# Tuning a nanobody against a DUF2795 domain protein

The starting design was a nanobody modelled against a DUF2795 domain-containing protein from Methanosarcina horonobensis.

Target sequence: MPVSAGVRKHKIWGKTMQTSPASVQKTLKDIEYPAEKRDLVEHARQHDASDDVINAIKNLPDKAYTSAADVNKELEDK

Starting nanobody: QVQLQESGGGLVQAGGSLRLSCAASGSTFSIRSMGWYRQAPGKQREFVAISWGSGNQVAGSVKGRFTISRDNAKNTVYLQMNSLEPEDTAVYYCNVKTDLGRYWGQGTQVTVSA

A model of the two together, with the target as the first chain:
């Protein structure tokens, strides 16, 4: 089944976790740049981000993130 | 604590060049990045360039015209701005990130006349 057809909350250990760039950016609103990955994770936790959002951020490359657009670029390359 | 000393701004004609400098002093052993942002009147502050331990990053809008370099012995970052255009007019801010936090310079005005 395509992932887009079945967003299932009960997919406990399946590899298909759906996190949109919009959800990540909503969580990272008001973050101060430049930021590294650990800063993004900390900010997301402080704003009650879901585990899916936090995991998406943890999977980003280790680099300096210089803007919201920079983060989006790396999310889209996944 | 980190103190920043910016220099090199000013007035230049279109097509000209400027070199900005930002020297960091104080608790500089933990510097992780040094870079530049700019803010034009009525616009949001935008990224220009950053030197990070894994390399340099430059905004697409200035790629090929601006170059960032760093002198680690002096804890100084440089922004070489070539082929300047009126739209480069802005206050340029040095940014330094350490293990202790983020530090911003007071800004230096760059004005590019037609």

Numbering runs sequentially along each chain, without an antibody scheme. The binder gathered Tyr37, Ile50, Asn95 and Arg102 around the target's loop residue Pro34, while its Phe47, Trp52 and Gln57 met a second loop stretch at Ala64 and Thr66. Binder Arg32, Lys97 and Asp99 formed salt bridges with target Glu36, Asp39 and Arg38, respectively, the last two in a helix.

All structures and outcomes here were computed from models of the interface, not measured.

## Candidate 1: Ile50Trp, Trp52Arg, Arg102Lys

Ile50Trp and Trp52Arg in CDR2, with Arg102Lys in CDR3, gave a predicted loss against the start. The original residues had touched target Glu32, Pro34, Glu36 and Ala64. The candidate could not be placed reliably, so its contacts were unknown, and the start remained the running best.

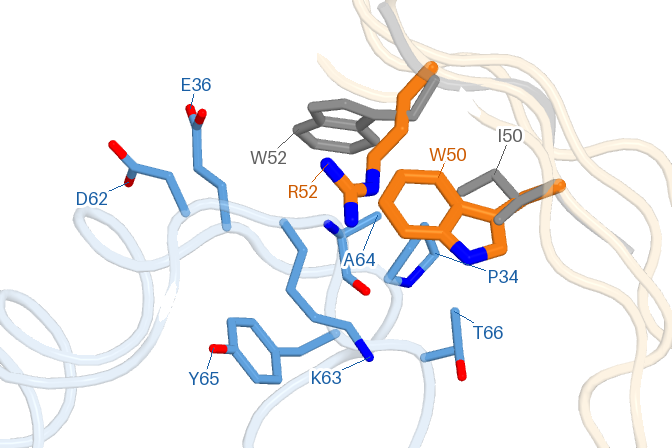
Trp52Arg and Ile50Trp laid onto the earlier pose near target Pro34, Glu36 and Ala64, with old side chains gray, new ones orange and target residues blue. In every panel, a dashed line is a polar contact in that particular model; the description keeps to bonds found in a majority of the models.

## Candidate 2: Gly53Arg

Gly53Arg in CDR2 produced a large predicted gain. Glycine had made no stable contact, whereas arginine reached target Asp62 to form a salt bridge. Binder Lys97 also gained a bridge to Glu36. Better charge pairing with this acidic surface probably helped, and the change was carried forward.

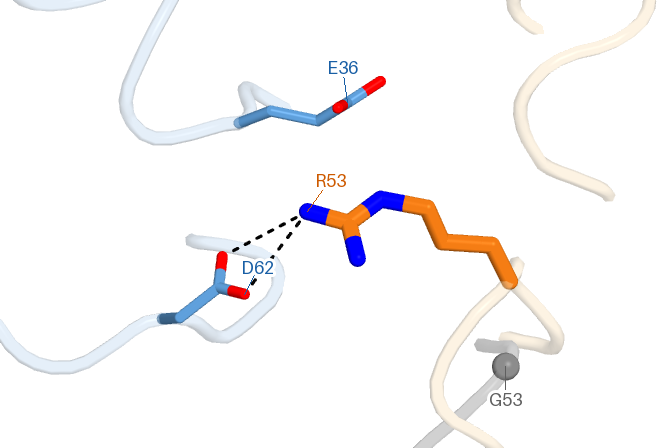
Gly53Arg with target Glu36 and Asp62.

## Candidate 3: Ser33Ile, Trp52Tyr, Lys97Leu, Leu100Arg

With Ser33Ile in CDR1, Trp52Tyr in CDR2, and Lys97Leu and Leu100Arg in CDR3, the modelled interface improved. Ile33 rested against target Pro34, which serine had only grazed. Tyr52 covered less of the target than tryptophan but hydrogen-bonded to the Ala64 backbone. Leu97 gave up lysine's salt bridges, and position 100 stayed out of contact.

Among other shifts, binder Arg32 gained a bridge to Asp39 as Arg102 lost one, and Ile50 traded target Ala64 for Thr66. The proline packing and new hydrogen bond may have outweighed the losses, though no change was isolated. All four were kept.

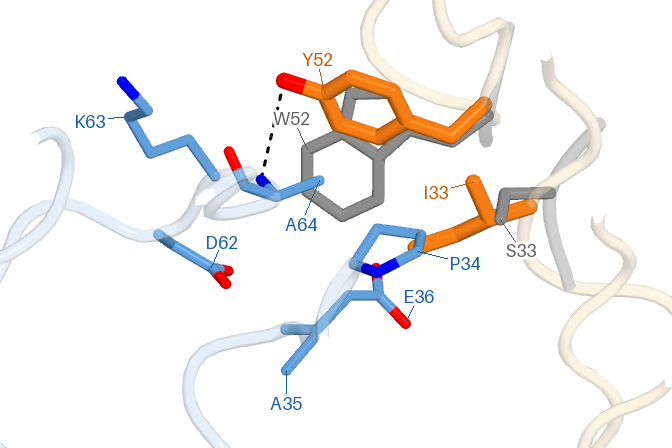
Trp52Tyr and Ser33Ile near target Pro34, Glu36 and Ala64.

## Candidate 4: Phe29Asp, Arg53Ser, Leu97Lys, Arg100Ser

Phe29Asp in CDR1, together with Arg53Ser, Leu97Lys and Arg100Ser, came out behind in the prediction. Lys97 recovered its bridge to target Asp39, but binder Asp99 lost its own to Arg38. The other three positions had no lasting contact before or after, as Arg53 had already let go of Asp62. The contacts did not single out a cause.

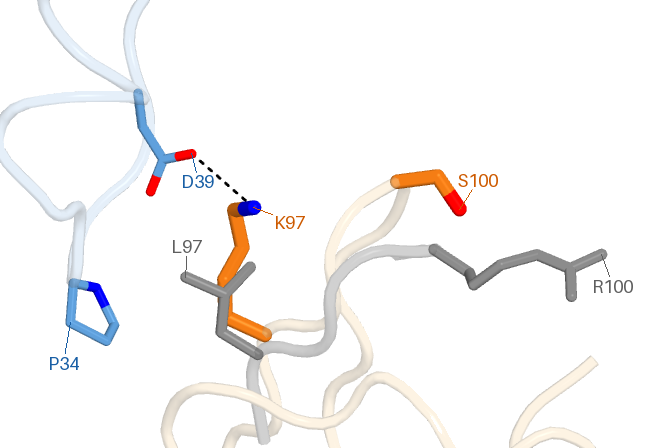
Leu97Lys and Arg100Ser with target Pro34 and Asp39.

## Candidate 5: Ile33Leu, Ile50Val, Asp99Thr

The predicted effect of Ile33Leu, Ile50Val and the CDR3 change Asp99Thr was strongly negative. Leu33 extended its reach from target Pro34 to Ala35 and Glu36, but the shorter Val50 lost Thr66, and neutral Thr99 could not pair with Arg38. Binder Tyr52 also lost its hydrogen bond, and Asn95 its Pro34 contact. Any of these losses could have contributed.

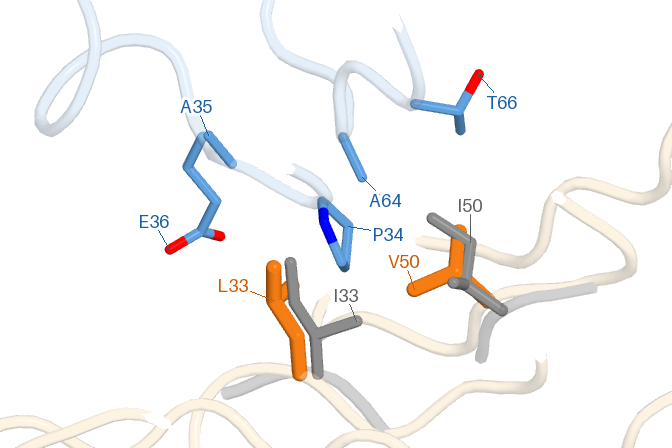
Ile33Leu and Ile50Val near target Pro34, Glu36 and Thr66.

## Candidate 6: Arg32Lys, Tyr52Arg, Leu97Trp, Arg102Thr

Combining Arg32Lys in CDR1 with Tyr52Arg, Leu97Trp and Arg102Thr brought a large predicted loss. The replaced residues had supplied salt bridges to target Glu32, Glu36 and Asp39, plus backbone hydrogen bonds on both loop stretches. No dependable binding arrangement emerged, perhaps because several anchors were altered at once.

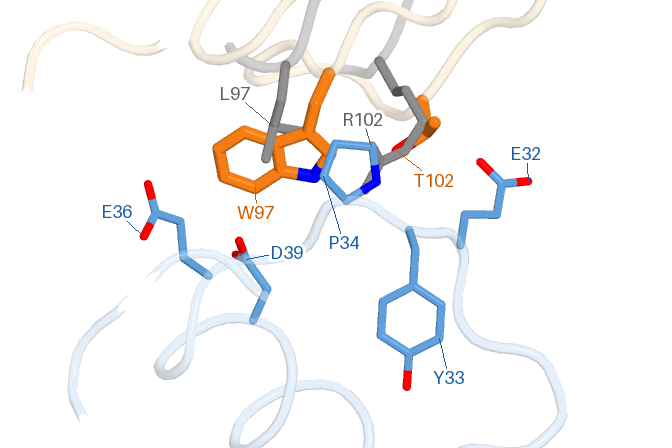
Arg102Thr and Leu97Trp with target Glu32, Pro34 and Asp39.

## Candidate 7: Phe29Asp, Asn56Asp, Leu97Lys

With Phe29Asp, Asn56Asp in CDR2 and Leu97Lys, the modelled interface deteriorated. Lys97 again bridged to target Asp39, which leucine only brushed, and neither aspartate engaged the target. Extra negative charge might have been unwelcome near an acidic surface, but the direct contacts did not explain the result.

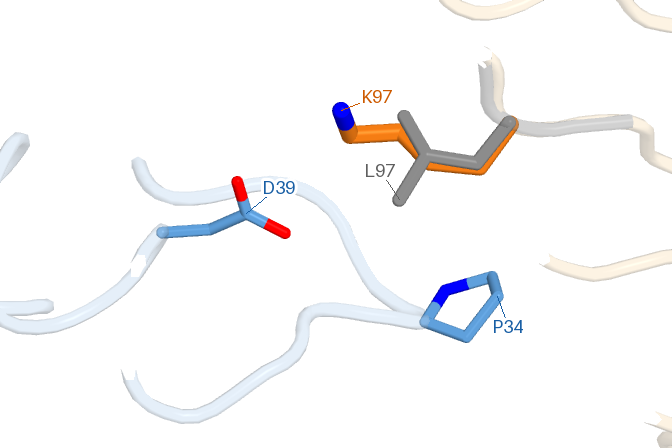
Leu97Lys beside target Pro34 and Asp39.

## Candidate 8: Asn95Arg

Asn95Arg in CDR3 left the prediction essentially unchanged. Arginine kept the contact with target Pro34 and added a salt bridge to Glu32 and a hydrogen bond to the Tyr33 backbone, while binder Ile33 reached Glu36. However, Arg102 lost its own Glu32 bridge and Ile50 slipped off Pro34. Gains and losses seemed to cancel, and the change was not kept.

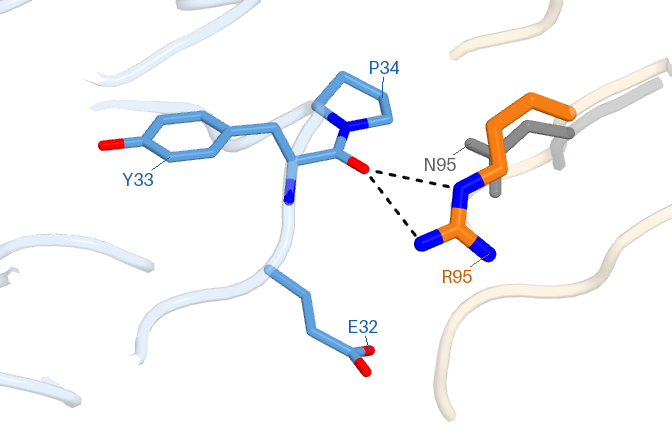
Asn95Arg with target Glu32, Tyr33 and Pro34.

## Candidate 9: Ser54Gly

Ser54Gly in CDR2 came out ahead in the prediction and joined the running best. Neither residue held a target contact, so the contacts offered no explanation. Glycine tolerates backbone angles that serine disfavors, which may have eased the loop carrying Tyr52.

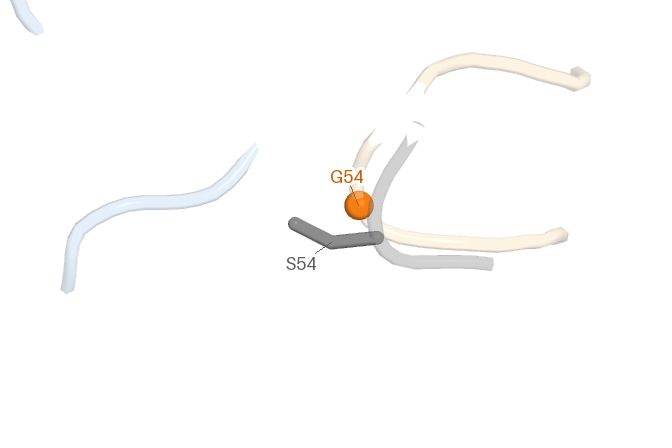
Ser54Gly, with no target residue near enough to draw.

## Candidate 10: Ser30Gly

The predicted effect of Ser30Gly in CDR1 was neutral. This position did not engage the target with either residue, and added flexibility apparently offered nothing here. Ser30 stayed.

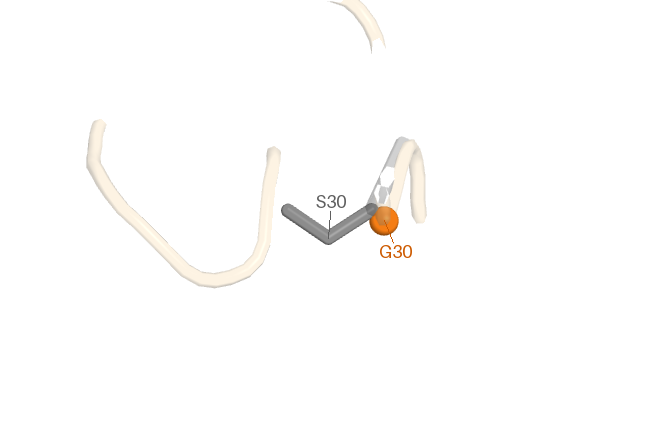
Ser30Gly, with no target residue within drawing range.

## Candidate 11: Arg32Leu

Arg32Leu caused a large predicted loss. Arginine had bridged target Glu36 and Asp39 despite lying near the positive Arg38, whereas leucine made no persistent contact. Binder Arg53 also ended up near Arg38, a potentially repulsive pairing. The result suggested that engaging the two acids was well worth Arg32's proximity to a like charge.

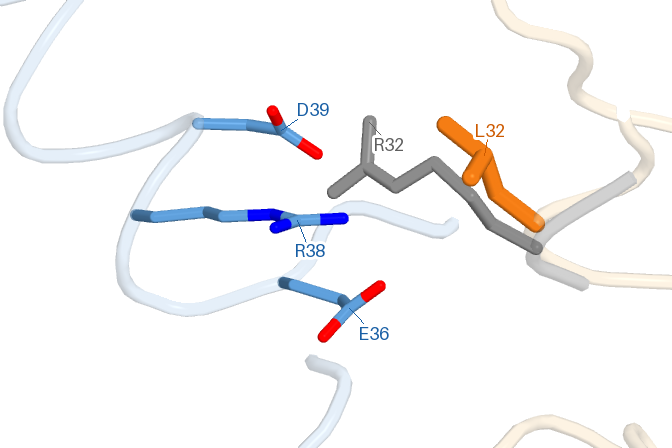
Arg32Leu with target Glu36, Arg38 and Asp39.

## Candidate 12: Tyr52Phe

After Tyr52Phe, the modelled interface deteriorated sharply. Phenylalanine still lay against target Lys63 and Ala64, but the hydrogen bond to the Ala64 backbone disappeared. The two side chains differ only by a hydroxyl, which made that bond the likely reason.

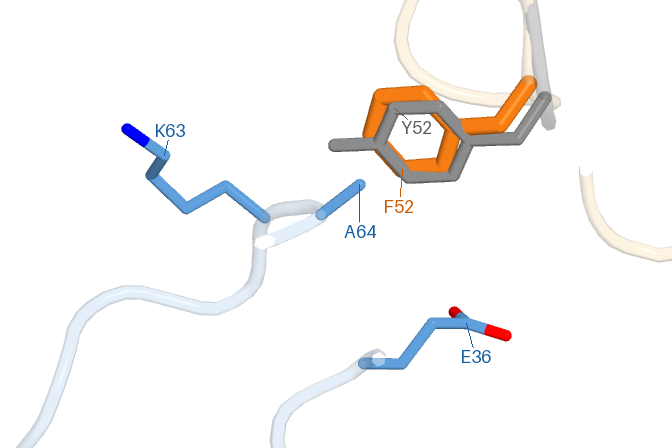
Tyr52Phe beside target Glu36, Lys63 and Ala64.

## Candidate 13: Ile50Trp, Tyr52Thr, Leu97Phe

Ile50Trp, Tyr52Thr and Leu97Phe together fell far behind in the prediction. Ile50 had fitted against target Pro34 and Thr66, and Tyr52 had bonded to Ala64. Tryptophan may have been too bulky and threonine too short, but the candidate's placement was too uncertain to tell.

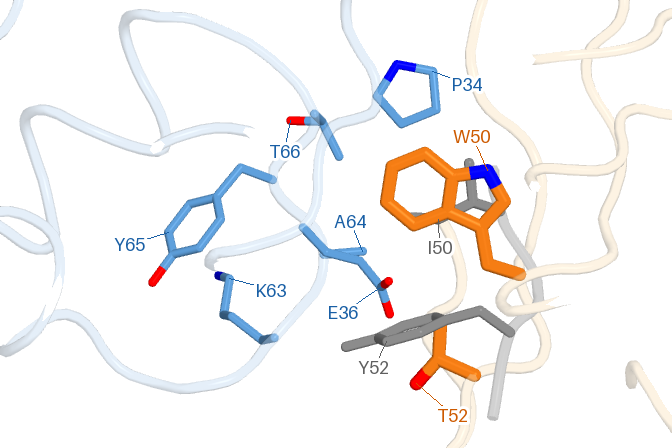
Ile50Trp and Tyr52Thr with target Pro34, Ala64 and Thr66.

## Candidate 14: Ile33Ser, Tyr52Leu, Arg100Pro

Ile33Ser, Tyr52Leu and Arg100Pro had a strongly negative predicted effect, and the model settled on no trustworthy pose. The changes removed a hydrophobic partner for target Pro34 and the hydroxyl near Ala64. Arg100 had no contact to lose, though proline could have distorted CDR3.

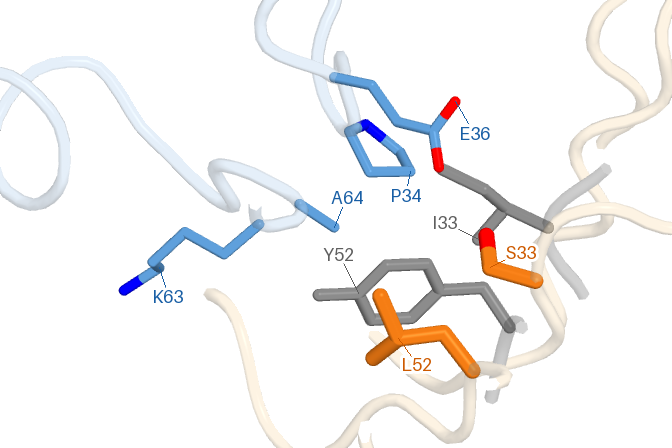
Tyr52Leu and Ile33Ser with target Pro34, Lys63 and Ala64.

## Candidate 15: Arg102Lys

On its own, Arg102Lys gave a predicted loss. Arginine had lain along target Glu32, Tyr33 and Pro34, hydrogen-bonding to their backbone and forming a salt bridge with Glu32. Lysine retained only packing and a backbone bond at Glu32. Its single amine apparently could not replace the broad, flat guanidinium group, despite the same charge.

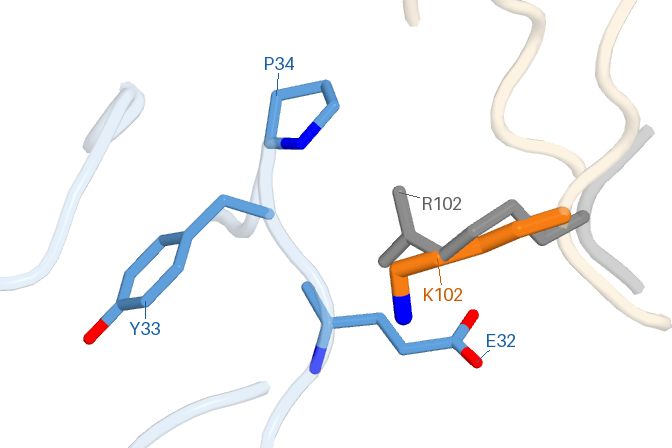
Arg102Lys alongside target Glu32, Tyr33 and Pro34.

## Candidate 16: Phe29Asp, Asn95Arg, Arg102His

Phe29Asp, Asn95Arg and Arg102His yielded a predicted gain, and all three were carried forward. Arg95 bridged to target Glu32, bonded to the Tyr33 backbone and pressed against Pro34. His102 kept a Glu32 contact and the Pro34 backbone bond, while binder Tyr52 gained contact with Glu36.

Asn95Arg had been neutral alongside Arg102, so a smaller neighbor may have relieved competition for Glu32. That remained an inference, since the non-contacting Asp29 arrived too and Gly54 had been added in between.

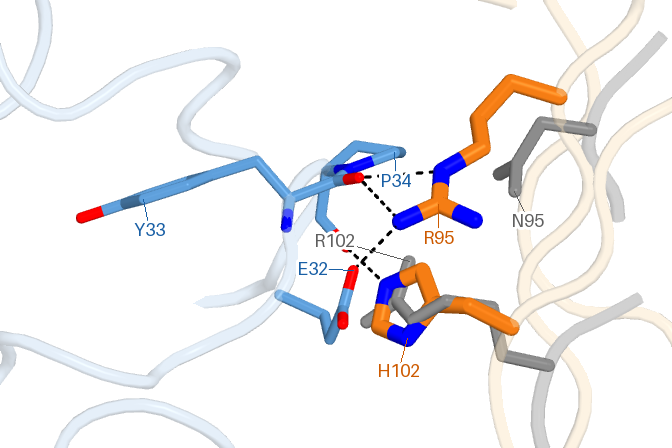
Arg102His and Asn95Arg with target Glu32, Tyr33 and Pro34.

## Candidate 17: Tyr52Phe

Repeated on the new running best, Tyr52Phe came out behind in the prediction. The ring traded target Glu36 for Lys63 and again lost the Ala64 backbone bond. Binder Gln57 gained packing against Ala64, possibly explaining why the loss was milder than before. Tyr52 stayed.

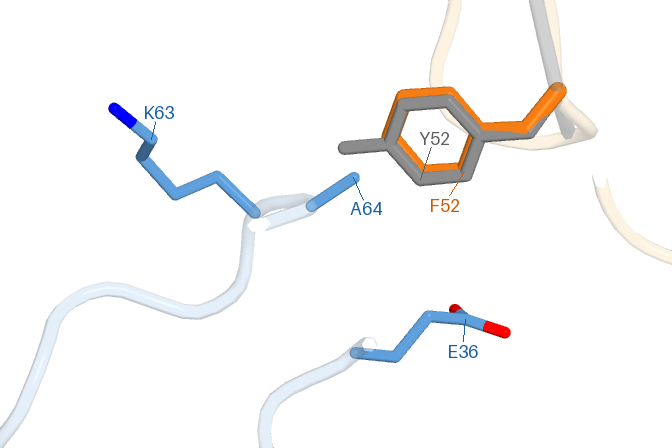
Tyr52Phe with target Glu36, Lys63 and Ala64.

## The final design and what this target wants

Candidate 16 was the overall best, far ahead of the start in the prediction. It carried Phe29Asp, Ser33Ile, Trp52Tyr, Gly53Arg, Ser54Gly, Asn95Arg, Lys97Leu, Leu100Arg and Arg102His, and its interface was modelled with confidence.

Final nanobody: QVQLQESGGGLVQAGGSLRLSCAASGSTDSIRIMGWYRQAPGKQREFVAISYRGGNQVAGSVKGRFTISRDNAKNTVYLQMNSLEPEDTAVYYCRVLTDRGHYWGQGTQVTVSA

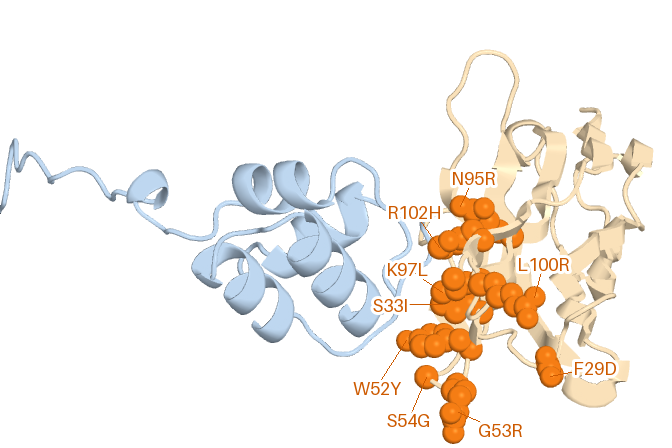
The final complex, with the target pale blue, the binder pale orange and side chains that differ from the start as orange spheres.

The predictions favored a binder that surrounded target Pro34 and Thr66 with aliphatic and aromatic side chains, here Ile33, Ile50 and the framework's Tyr37 and Phe47, the latter two never varied. They also favored hydrogen bonds to the target's loop backbone, most clearly from Tyr52 to Ala64, which Gln57 also bonded. The target's acids were best served by arginines, with binder Arg32 facing Glu36 and Asp39, and Arg95 facing Glu32 with His102 beside it. Away from the contacts, glycine was preferred to serine at binder position 54.

The predictions disfavored leucine at binder position 32, removing the Tyr52 hydroxyl, and substituting lysine for Arg102. Combinations that replaced Ile50 or restored Lys97 also fell behind, although neither change was tested alone. An added salt bridge was no guarantee of a predicted gain, especially when another residue lost its own.